Substitutions in a minibinder against a Eubacterium protein

The target is a B12-binding N-terminal domain-containing protein from Eubacterium.

Target sequence: MEFKVITNLMANLEEENLMLAIDEFLALNPSREEGLYVIEACRQGTEKVGTLFEAGEYFAGDLLLAGQLFREVKKRLEPVVGSGLDDLKSGAIALGPVYGDGQEDGNEIFRRLVEMAGFIVINPCCKGSLQHSTN

Starting binder sequence: SAKYKIIILQLLIDAGIRLGYTKKEIRSILRKAEKKFSDEDFDNFYNKIKGMSPDEAFDYLMDQIYN

This is the structural model for those sequences.
């Protein structure tokens, strides 16, 4: 099974073609392991959506749609891979460096959006960071 | 705030799907809204629509986006 096609369909938010590819895969009566590879290919697609959002090429709506599409894929593949994928995250999105005190509103907005789309928020620099002298 | 923006974008997704829009069409609607409106505009929209049904809110928001 070619991961790259599925990853690219997810990253481009091509729902119809993605669901067709998933249905063709399911018609082959795949193993659980093959199903988990497809899930990971989709997750890599949502991770690319997160990267495109960080780069300003994608917008908040794209992130929300990616999260919804990934949940739909996980549900469609449940008969092959079993339940319990609800906790599998779309990826991780890092917050940028914070250069001063008064800047939480932008980061909080971003954090909530990211979490609603199923991503883990990584915040390496803002709390307890040695780079931040005013904390 | 971004909280209200996220709520409105999710409302557009949920109502758009229920009303028969494809996700491709919904994506286009969301992109137009995000390019046209500031976070303050979304706060004002949220306050305007919170007494409306989801379908009434969708119609109102579509009018704001395309007019």
């Amino acid at each position: 099974m070619e991961f790259k096609v599925i990853t690219n369909l997810m990253a481009n938010l091509e729902e119809e073609n993605l669901m067709l590819a998933i249905d063709e895969f399911l018609a082959l009566n795949p193993s659980r392991e093959e199903g988990l590879y497809v899930i990971e290919a989709c997750r890599q697609g949502t991770e690319k959506v997160g990267t495109l959002f960080e780069a300003g090429e994608y917008f908040a709506g794209d992130l929300l749609l990616a999260g919804q599409l990934f949940r739909e894929v996980k549900k469609r593949l449940e008969p092959v891979v079993g339940s319990g994928l609800d906790d599998l995250k779309s990826g991780a999105i890092a917050l940028g460096p914070v250069y001063g005190d008064g800047q939480e509103d932008g980061n909080e907005i971003f954090r909530r959006l990211v979490e609603m789309a199923g991503f883990i928020v990584i915040n390496p620099c803002c709390k307890g960071s040695l780079q931040h002298s005013t904390n | 705030s971004a909280k209200y923006k996220i709520i409105i974008l999710q409302l557009l997704i949920d109502a758009g799907i229920r009303l028969g829009y494809t996700k491709k069409e919904i994506r286009s609607i969301l992109r137009k809204a995000e390019k046209k409106f500031s976070d303050e505009d979304f706060d004002n929209f949220y306050n305007k629509i919170k007494g409306m049904s989801p379908d009434e809110a969708f119609d109102y928001l579509m009018d704001q986006i395309y007019n």

Every structure and effect on binding described here is computed by a predictive model, and none is measured.

What happens to the starting binder with arginine in place of Ile17 and glutamine in place of Leu30?

Prediction: Predicted affinity decreases sharply, so the starting design stays the parent, the best design so far and the basis for the next trial. Ile17 only grazes target Gln68, while Leu30 rests against target Gly61 and Leu65. A polar amide may suit that nonpolar patch poorly, but the variant has no reliable placement, and neither substitution is tested alone.

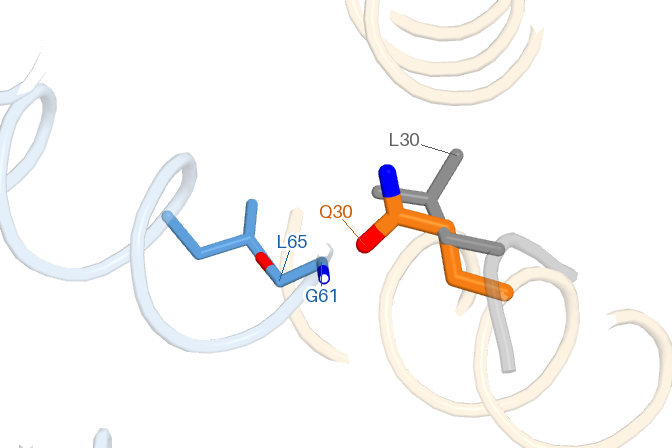
Glutamine in place of Leu30 near target Gly61 and Leu65, with the old side chain gray, the new one orange and target residues blue. Throughout, dashed lines are the polar contacts of just the one model drawn; the text goes by what most predictions agree on, which may be fewer bonds.

How does the binder fare with methionine in place of Ile6 and glutamine in place of Glu34?

Prediction: The pair is predicted to impair binding. Met6 keeps the contact with target Leu113 and adds Ala60, Leu64 and Phe110, and binder Ile7 reaches target Ile109. Gln34 retains the hydrogen bond to the target backbone at Gly61 but loses the one at Ala60. The extra packing apparently fails to make up for that loss.

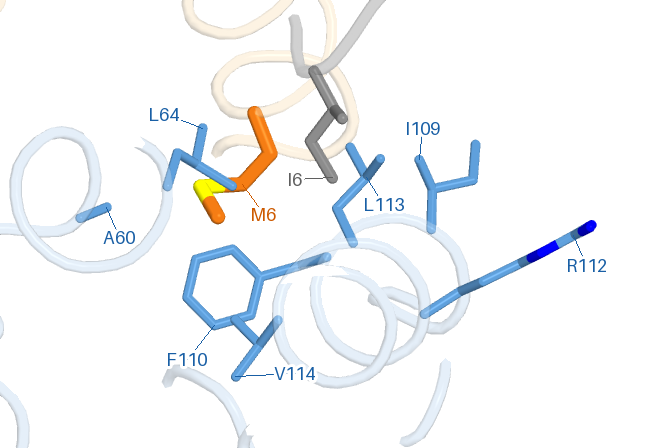
Methionine in place of Ile6, with target residues including Ala60, Leu64, Phe110 and Leu113.

What about valine in place of the binder's Leu30 and phenylalanine in place of Lys35?

Prediction: This variant comes out far behind in the prediction. In the parent, Leu30 covers target Gly61 and Leu65, and Lys35 lies against target Phe59. The variant cannot be placed with confidence, so its contacts offer no explanation.

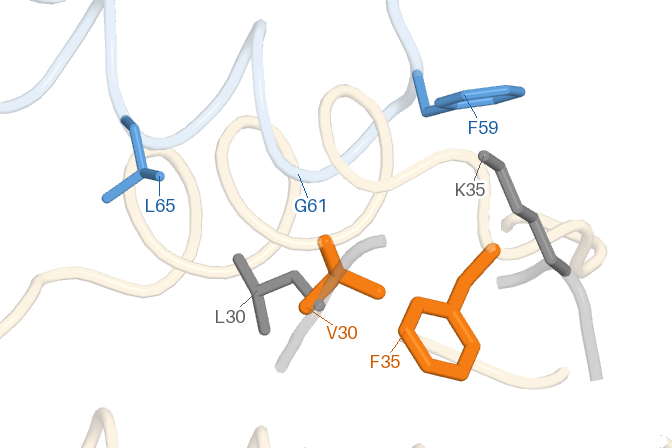
Valine in place of Leu30 and phenylalanine in place of Lys35, overlaid on the parent's pose beside target Phe59, Gly61 and Leu65.

What follows from valine in place of the binder's Lys23 and alanine in place of Ser28?

Prediction: Predicted affinity increases, and both substitutions carry forward. Lys23 forms salt bridges with target Glu15 and Glu72. Val23 gives these up, but still touches Glu15 and now meets target Leu65. Position 28 has no consistent contact either way, so nonpolar packing at 23 is the likelier cause. Exposed salt bridges often contribute little because water competes for the charges.

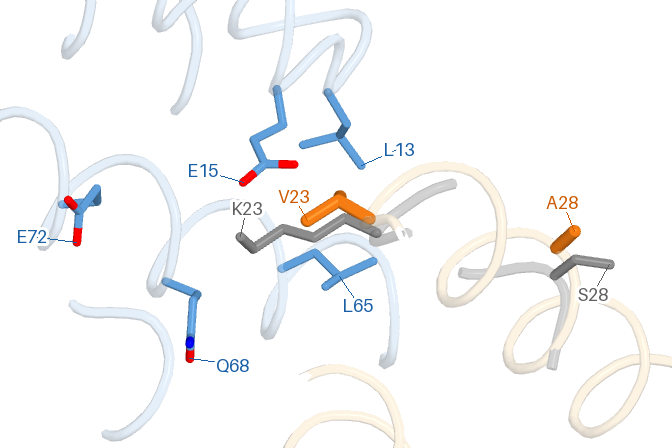
Valine in place of Lys23 and alanine in place of Ser28, with target Leu13, Glu15, Leu65, Gln68 and Glu72.

How does the new parent respond to leucine in place of Val23 and asparagine in place of Arg31?

Prediction: The pair is predicted to improve binding and joins the parent. Leu23 keeps valine's contacts, extends to target Leu69 and makes a backbone hydrogen bond to target Glu15. Asn31 stays against target Phe59 but loses arginine's salt bridge to Asp62 and hydrogen bond to the Glu57 backbone. Leucine's longer reach plausibly outweighs those losses.

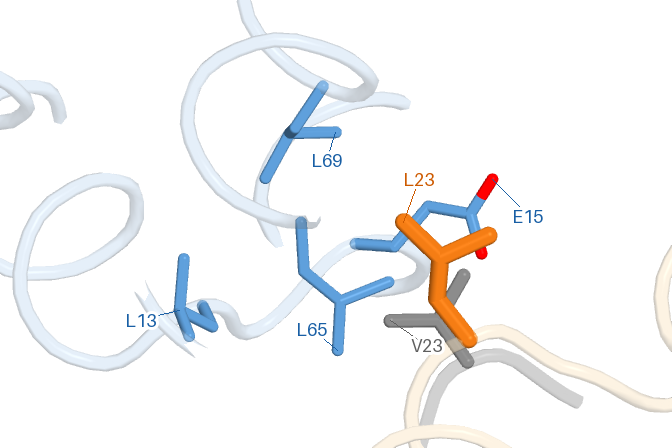
Leucine in place of Val23, with target Leu13, Glu15, Leu65 and Leu69.

What if the binder has histidine in place of Leu9 and aspartate in place of Asn31?

Prediction: The combination is predicted to be damaging. Position 9 shifts from target Ala60 to Phe59 and Gly61, and Asp31 hardly reaches Phe59. Although binder Gln10 and Leu30 gain contacts, Glu34 loses its hydrogen bonds to the target backbone, which may be the main cost.

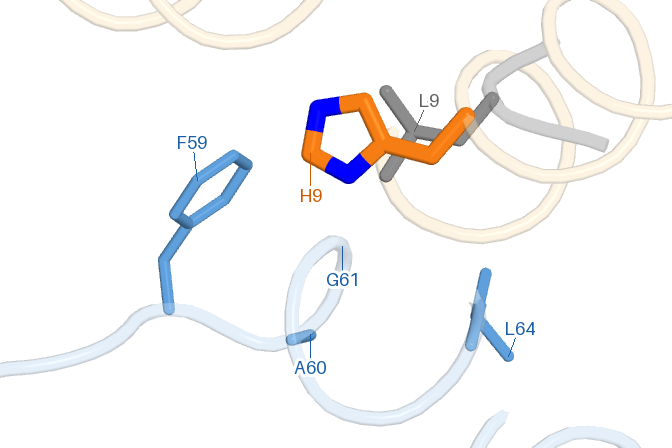
Histidine in place of Leu9, with target Phe59, Ala60, Gly61 and Leu64.

What is the effect of valine in place of the binder's Gln10 and isoleucine in place of Arg27?

Prediction: Predicted affinity decreases greatly, and no dependable complex emerges. Gln10 only brushes target Leu64, but Arg27 forms a salt bridge with target Asp62 and hydrogen bonds with Tyr58 and the Asn12 backbone. An isoleucine side chain can supply none of these, making it the likelier culprit.

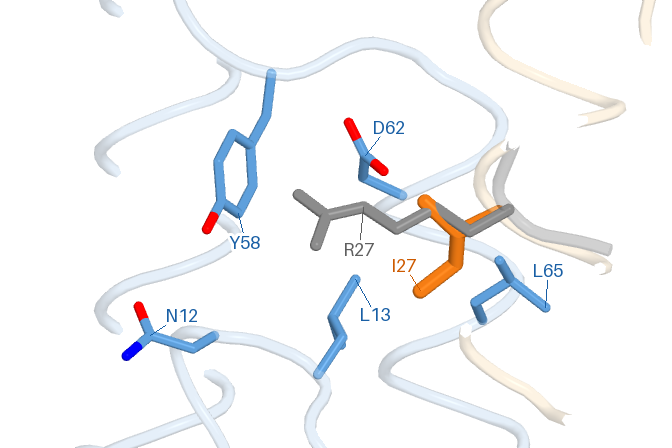
Isoleucine in place of Arg27, overlaid on the parent's pose with target Asn12, Tyr58 and Asp62.

Does binding change with valine in place of the binder's Ile13 and phenylalanine in place of Asn31?

Prediction: The variant comes out behind in the prediction. Ile13 spans target Leu64 and Leu65, whereas the shorter valine reaches only Leu65. Phe31 touches target Phe59 as asparagine does, but binder Glu34 loses its contact with that ring. Thinner packing here may matter more than a new contact between binder Tyr4 and target Ile109.

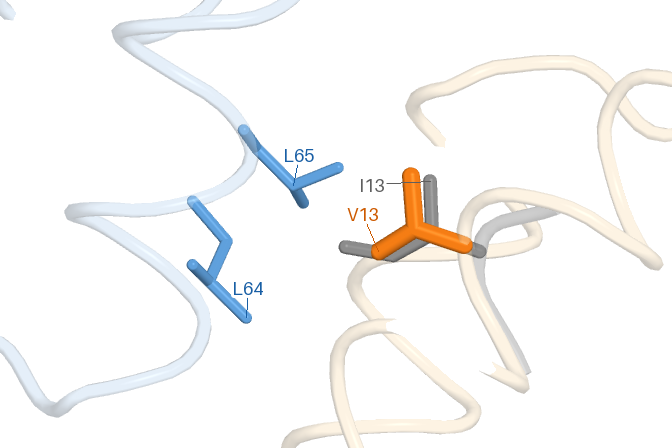
Valine in place of Ile13, with target Leu64 and Leu65.

And valine in place of the binder's Ile13 together with glycine in place of Arg27?

Prediction: This pairing is predicted to impair binding severely, leaving the binder's position uncertain. Glycine removes the side chain that engages target Asp62 and Leu65, and it tends to destabilize helices. Either effect could compound the shortening at position 13.

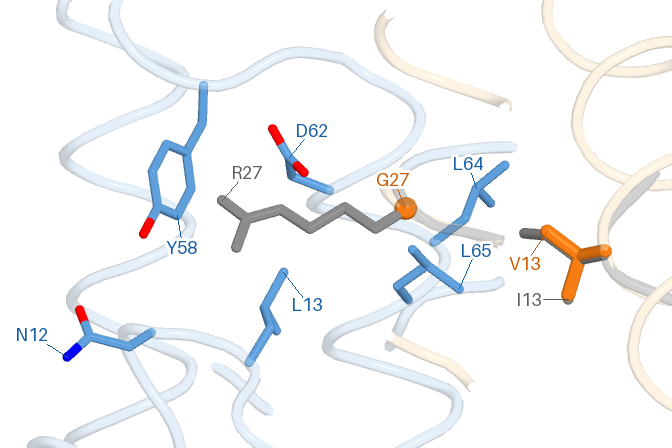
Glycine in place of Arg27 and valine in place of Ile13, overlaid on the parent's pose with target Asp62, Leu64 and Leu65.

What comes of leucine in place of the binder's Ser1 and leucine in place of Glu34?

Prediction: A large decrease in predicted affinity follows, with no trustworthy bound arrangement. Ser1 makes no lasting target contact, so suspicion falls on position 34. Glutamate can accept hydrogen bonds from the target backbone at Ala60 and Gly61, and leucine's side chain cannot.

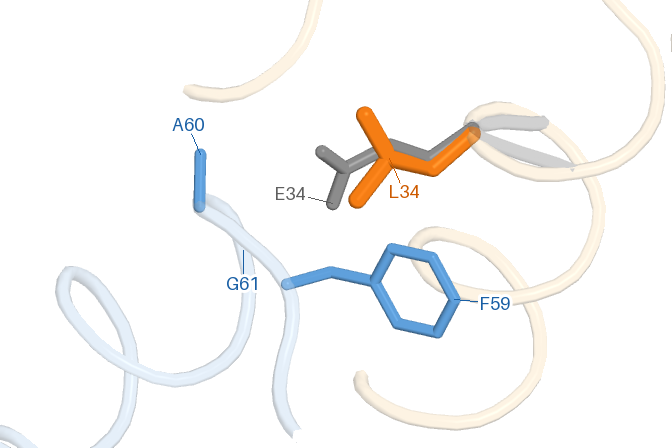
Leucine in place of Glu34, overlaid on the parent's pose with target Phe59, Ala60 and Gly61.

How does a trial go with arginine in place of the binder's Ile17 and glutamine in place of Arg27?

Prediction: The pair is predicted to be advantageous, and this variant becomes the parent. Where Ile17 simply leans on target Gln68, Arg17 hydrogen-bonds to it and forms a salt bridge with target Glu15. Gln27 gives up target Asn12, Leu13 and Tyr58, but keeps Leu65 and holds Asp62 through a hydrogen bond. Its neighbors appear to compensate: binder Leu23 reaches target Leu13, and binder Lys24 bonds to the target's Asn12 backbone and pairs with Glu14. Neither substitution can be credited alone.

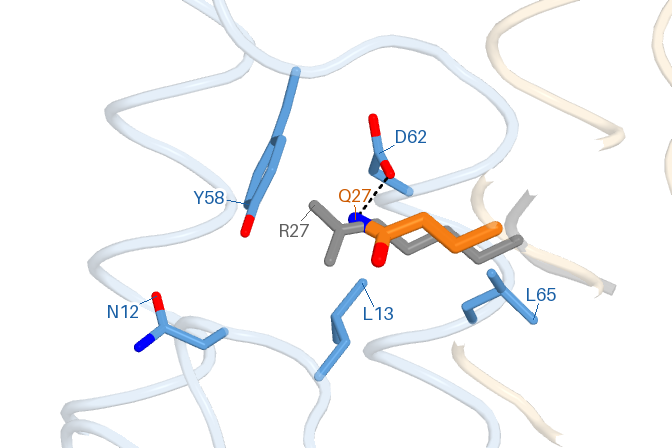
Glutamine in place of Arg27, with target Asn12, Leu13, Tyr58, Asp62 and Leu65.

What happens with asparagine in place of the binder's Asp14 and arginine in place of Glu34?

Prediction: Predicted affinity decreases steeply. Asn14 gains a hydrogen bond to target Gln68, which aspartate scarcely touches. Arg34, however, keeps only the contact with target Phe59, and binder Lys35 leaves that ring. Arginine's side chain donates hydrogen bonds, so it probably cannot replace an acceptor facing the target backbone.

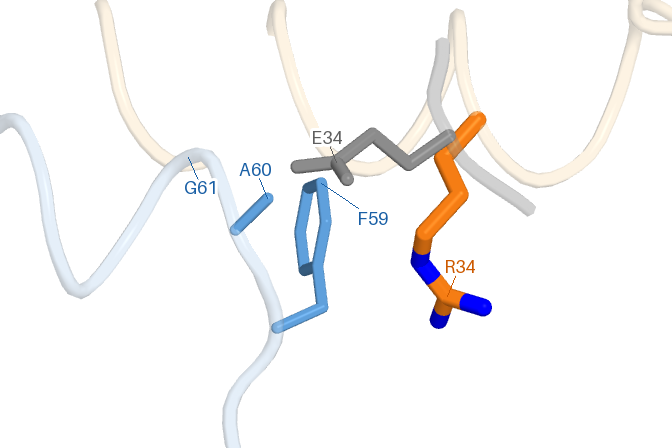
Arginine in place of Glu34, with target Phe59, Ala60 and Gly61.

What about histidine in place of the binder's Gln27 and methionine in place of Glu34?

Prediction: The pair is predicted to be highly damaging, and the complex is too uncertain to read. Methionine lacks the carboxylate that binds target Ala60 and Gly61, and a rigid histidine ring may not reproduce glutamine's bond to target Asp62.

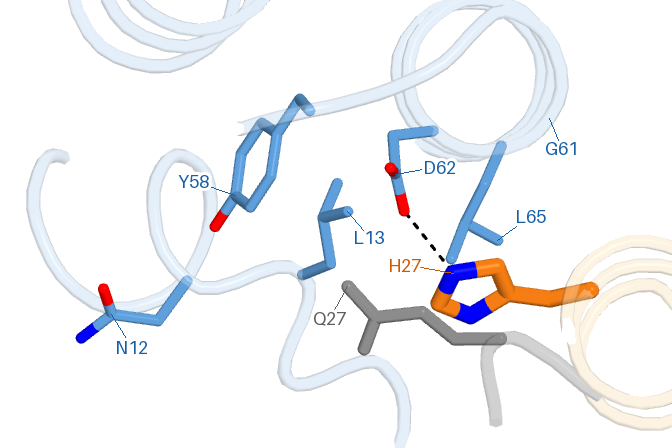
Histidine in place of Gln27, with target residues including Tyr58, Asp62 and Leu65.

How does the binder do with valine in place of Leu30 and isoleucine in place of Lys35?

Prediction: Both are predicted to be tolerated, with about the same result as the parent, which is retained. Val30 keeps target Gly61 but loses Leu65. Ile35 touches target Phe59 as lysine does, and binder Asn31 regains that ring. This hints that phenylalanine at 35 is the problem in the earlier Val30 trial, although the parents differ.

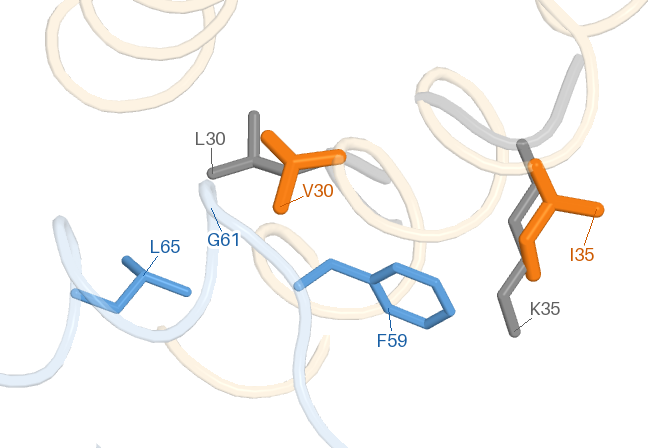
Valine in place of Leu30 and isoleucine in place of Lys35, with target Phe59, Gly61 and Leu65.

What follows from leucine in place of the binder's Arg17 and phenylalanine in place of Tyr66?

Prediction: These substitutions are predicted to impair binding. Leu17 loses the salt bridge to target Glu15 and the hydrogen bond to Gln68, and binder Leu23 slips off target Leu13. Position 66 has no regular target contact, which suggests that arginine's polar bonds are valuable in this parent.

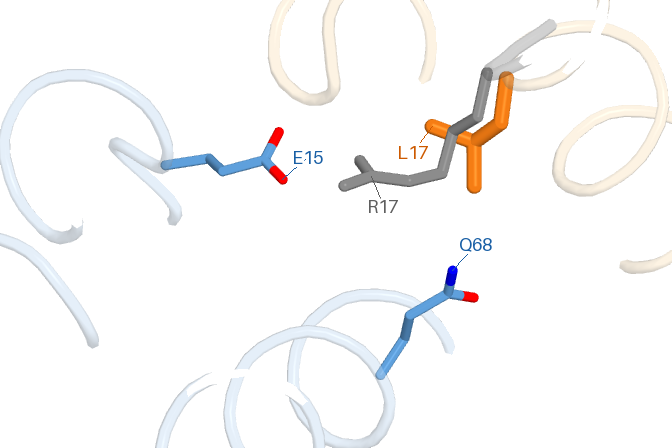
Leucine in place of Arg17, with target Glu15 and Gln68.

What if the binder carries lysine in place of Leu9 and tyrosine in place of Glu34?

Prediction: It comes out far behind in the prediction, without a credible docked position. Lysine would bring a charge to the nonpolar contact with target Ala60, and bulky tyrosine is unlikely to match glutamate's fit against the adjoining backbone. Either could be responsible.

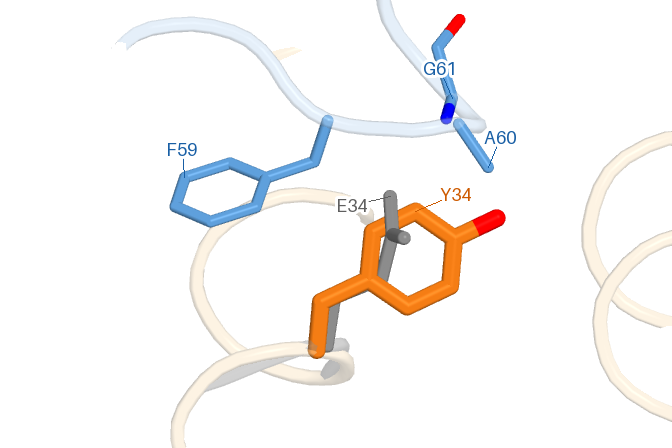
Tyrosine in place of Glu34, overlaid on the parent's pose with target Phe59, Ala60 and Gly61.

What is the effect of isoleucine in place of the binder's Leu9 and arginine in place of Leu23?

Prediction: Predicted affinity decreases drastically, and the binder has no clear placement. Leu23 sits among target Leu13, Leu65 and Leu69, where a charge is probably unwelcome despite nearby Glu15. Isoleucine's different branching could also disturb the contact with target Ala60.

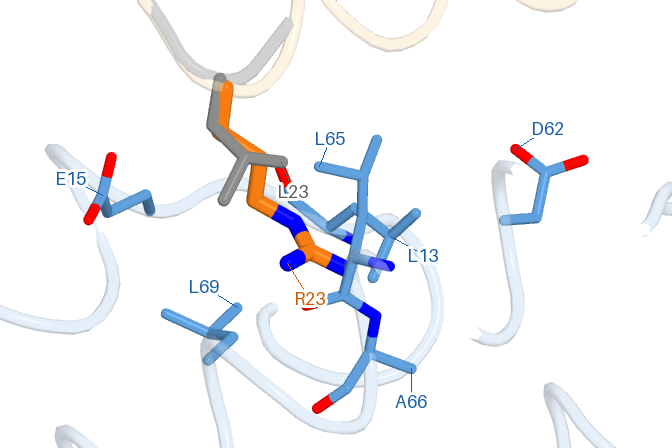
Arginine in place of Leu23, overlaid on the parent's pose with target Leu13, Glu15, Leu65 and Leu69.

How does the binder fare with alanine in place of Leu9 and aspartate in place of Gln27?

Prediction: The pair is predicted to impair binding heavily, yielding no reliable structure for the complex. Aspartate would set a negative charge beside target Asp62, likely replacing a hydrogen bond with repulsion. Alanine may also be too short to reach target Ala60.

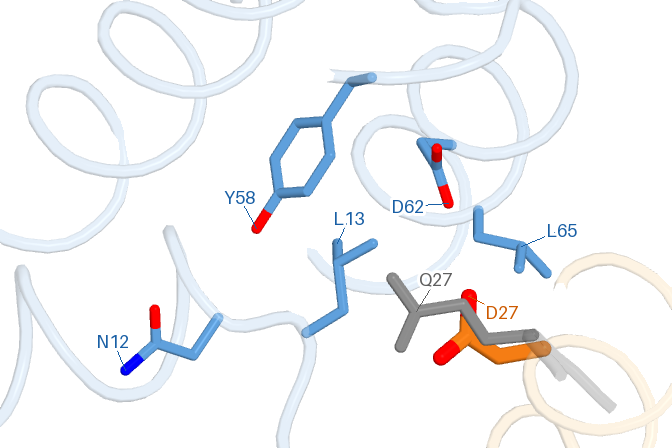
Aspartate in place of Gln27, with target Asn12, Leu13, Tyr58, Asp62 and Leu65.

Which design is best overall?

The last parent comes out far ahead of the start in the prediction, with a confidently modelled interface. It has arginine in place of Ile17, leucine in place of Lys23, glutamine in place of Arg27, alanine in place of Ser28 and asparagine in place of Arg31.

Final binder sequence: SAKYKIIILQLLIDAGRRLGYTLKEIQAILNKAEKKFSDEDFDNFYNKIKGMSPDEAFDYLMDQIYN

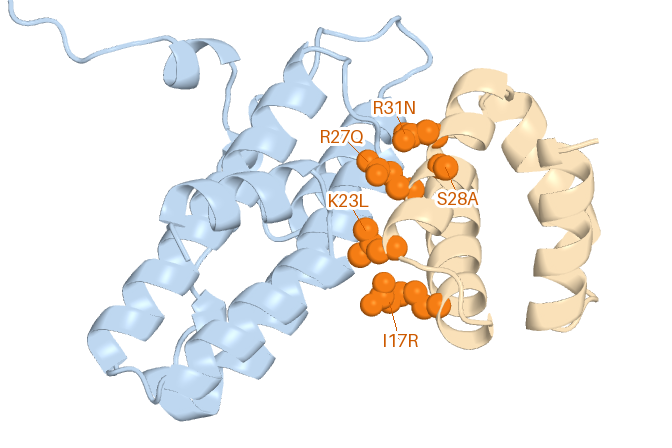
The final complex, with the target pale blue, the binder pale orange and side chains that differ from the start as orange spheres.

What does this target want from a binder?

The predictions favor nonpolar packing from the binder's first two helices: Leu23 among target Leu13, Leu65 and Leu69, Ile13 across target Leu64 and Leu65, and Leu9 on target Ala60. Binder Ile6 and Leu30 extend this surface to target Leu113 and Gly61, respectively.

They also favor well-placed polar groups. Binder Glu34 holds the target backbone at Ala60 and Gly61, and every variant replacing it falls behind. Position 27 does best with a flexible hydrogen-bond donor for target Asp62, glutamine or arginine, and Arg17 suits target Glu15 and Gln68 in the final design.

The predictions argue against a charge at binder position 23, a nonpolar, acidic or absent side chain at 27, shortening at 13 and possibly a polar residue at 30. Because the substitutions come in pairs, each single-position preference remains an inference.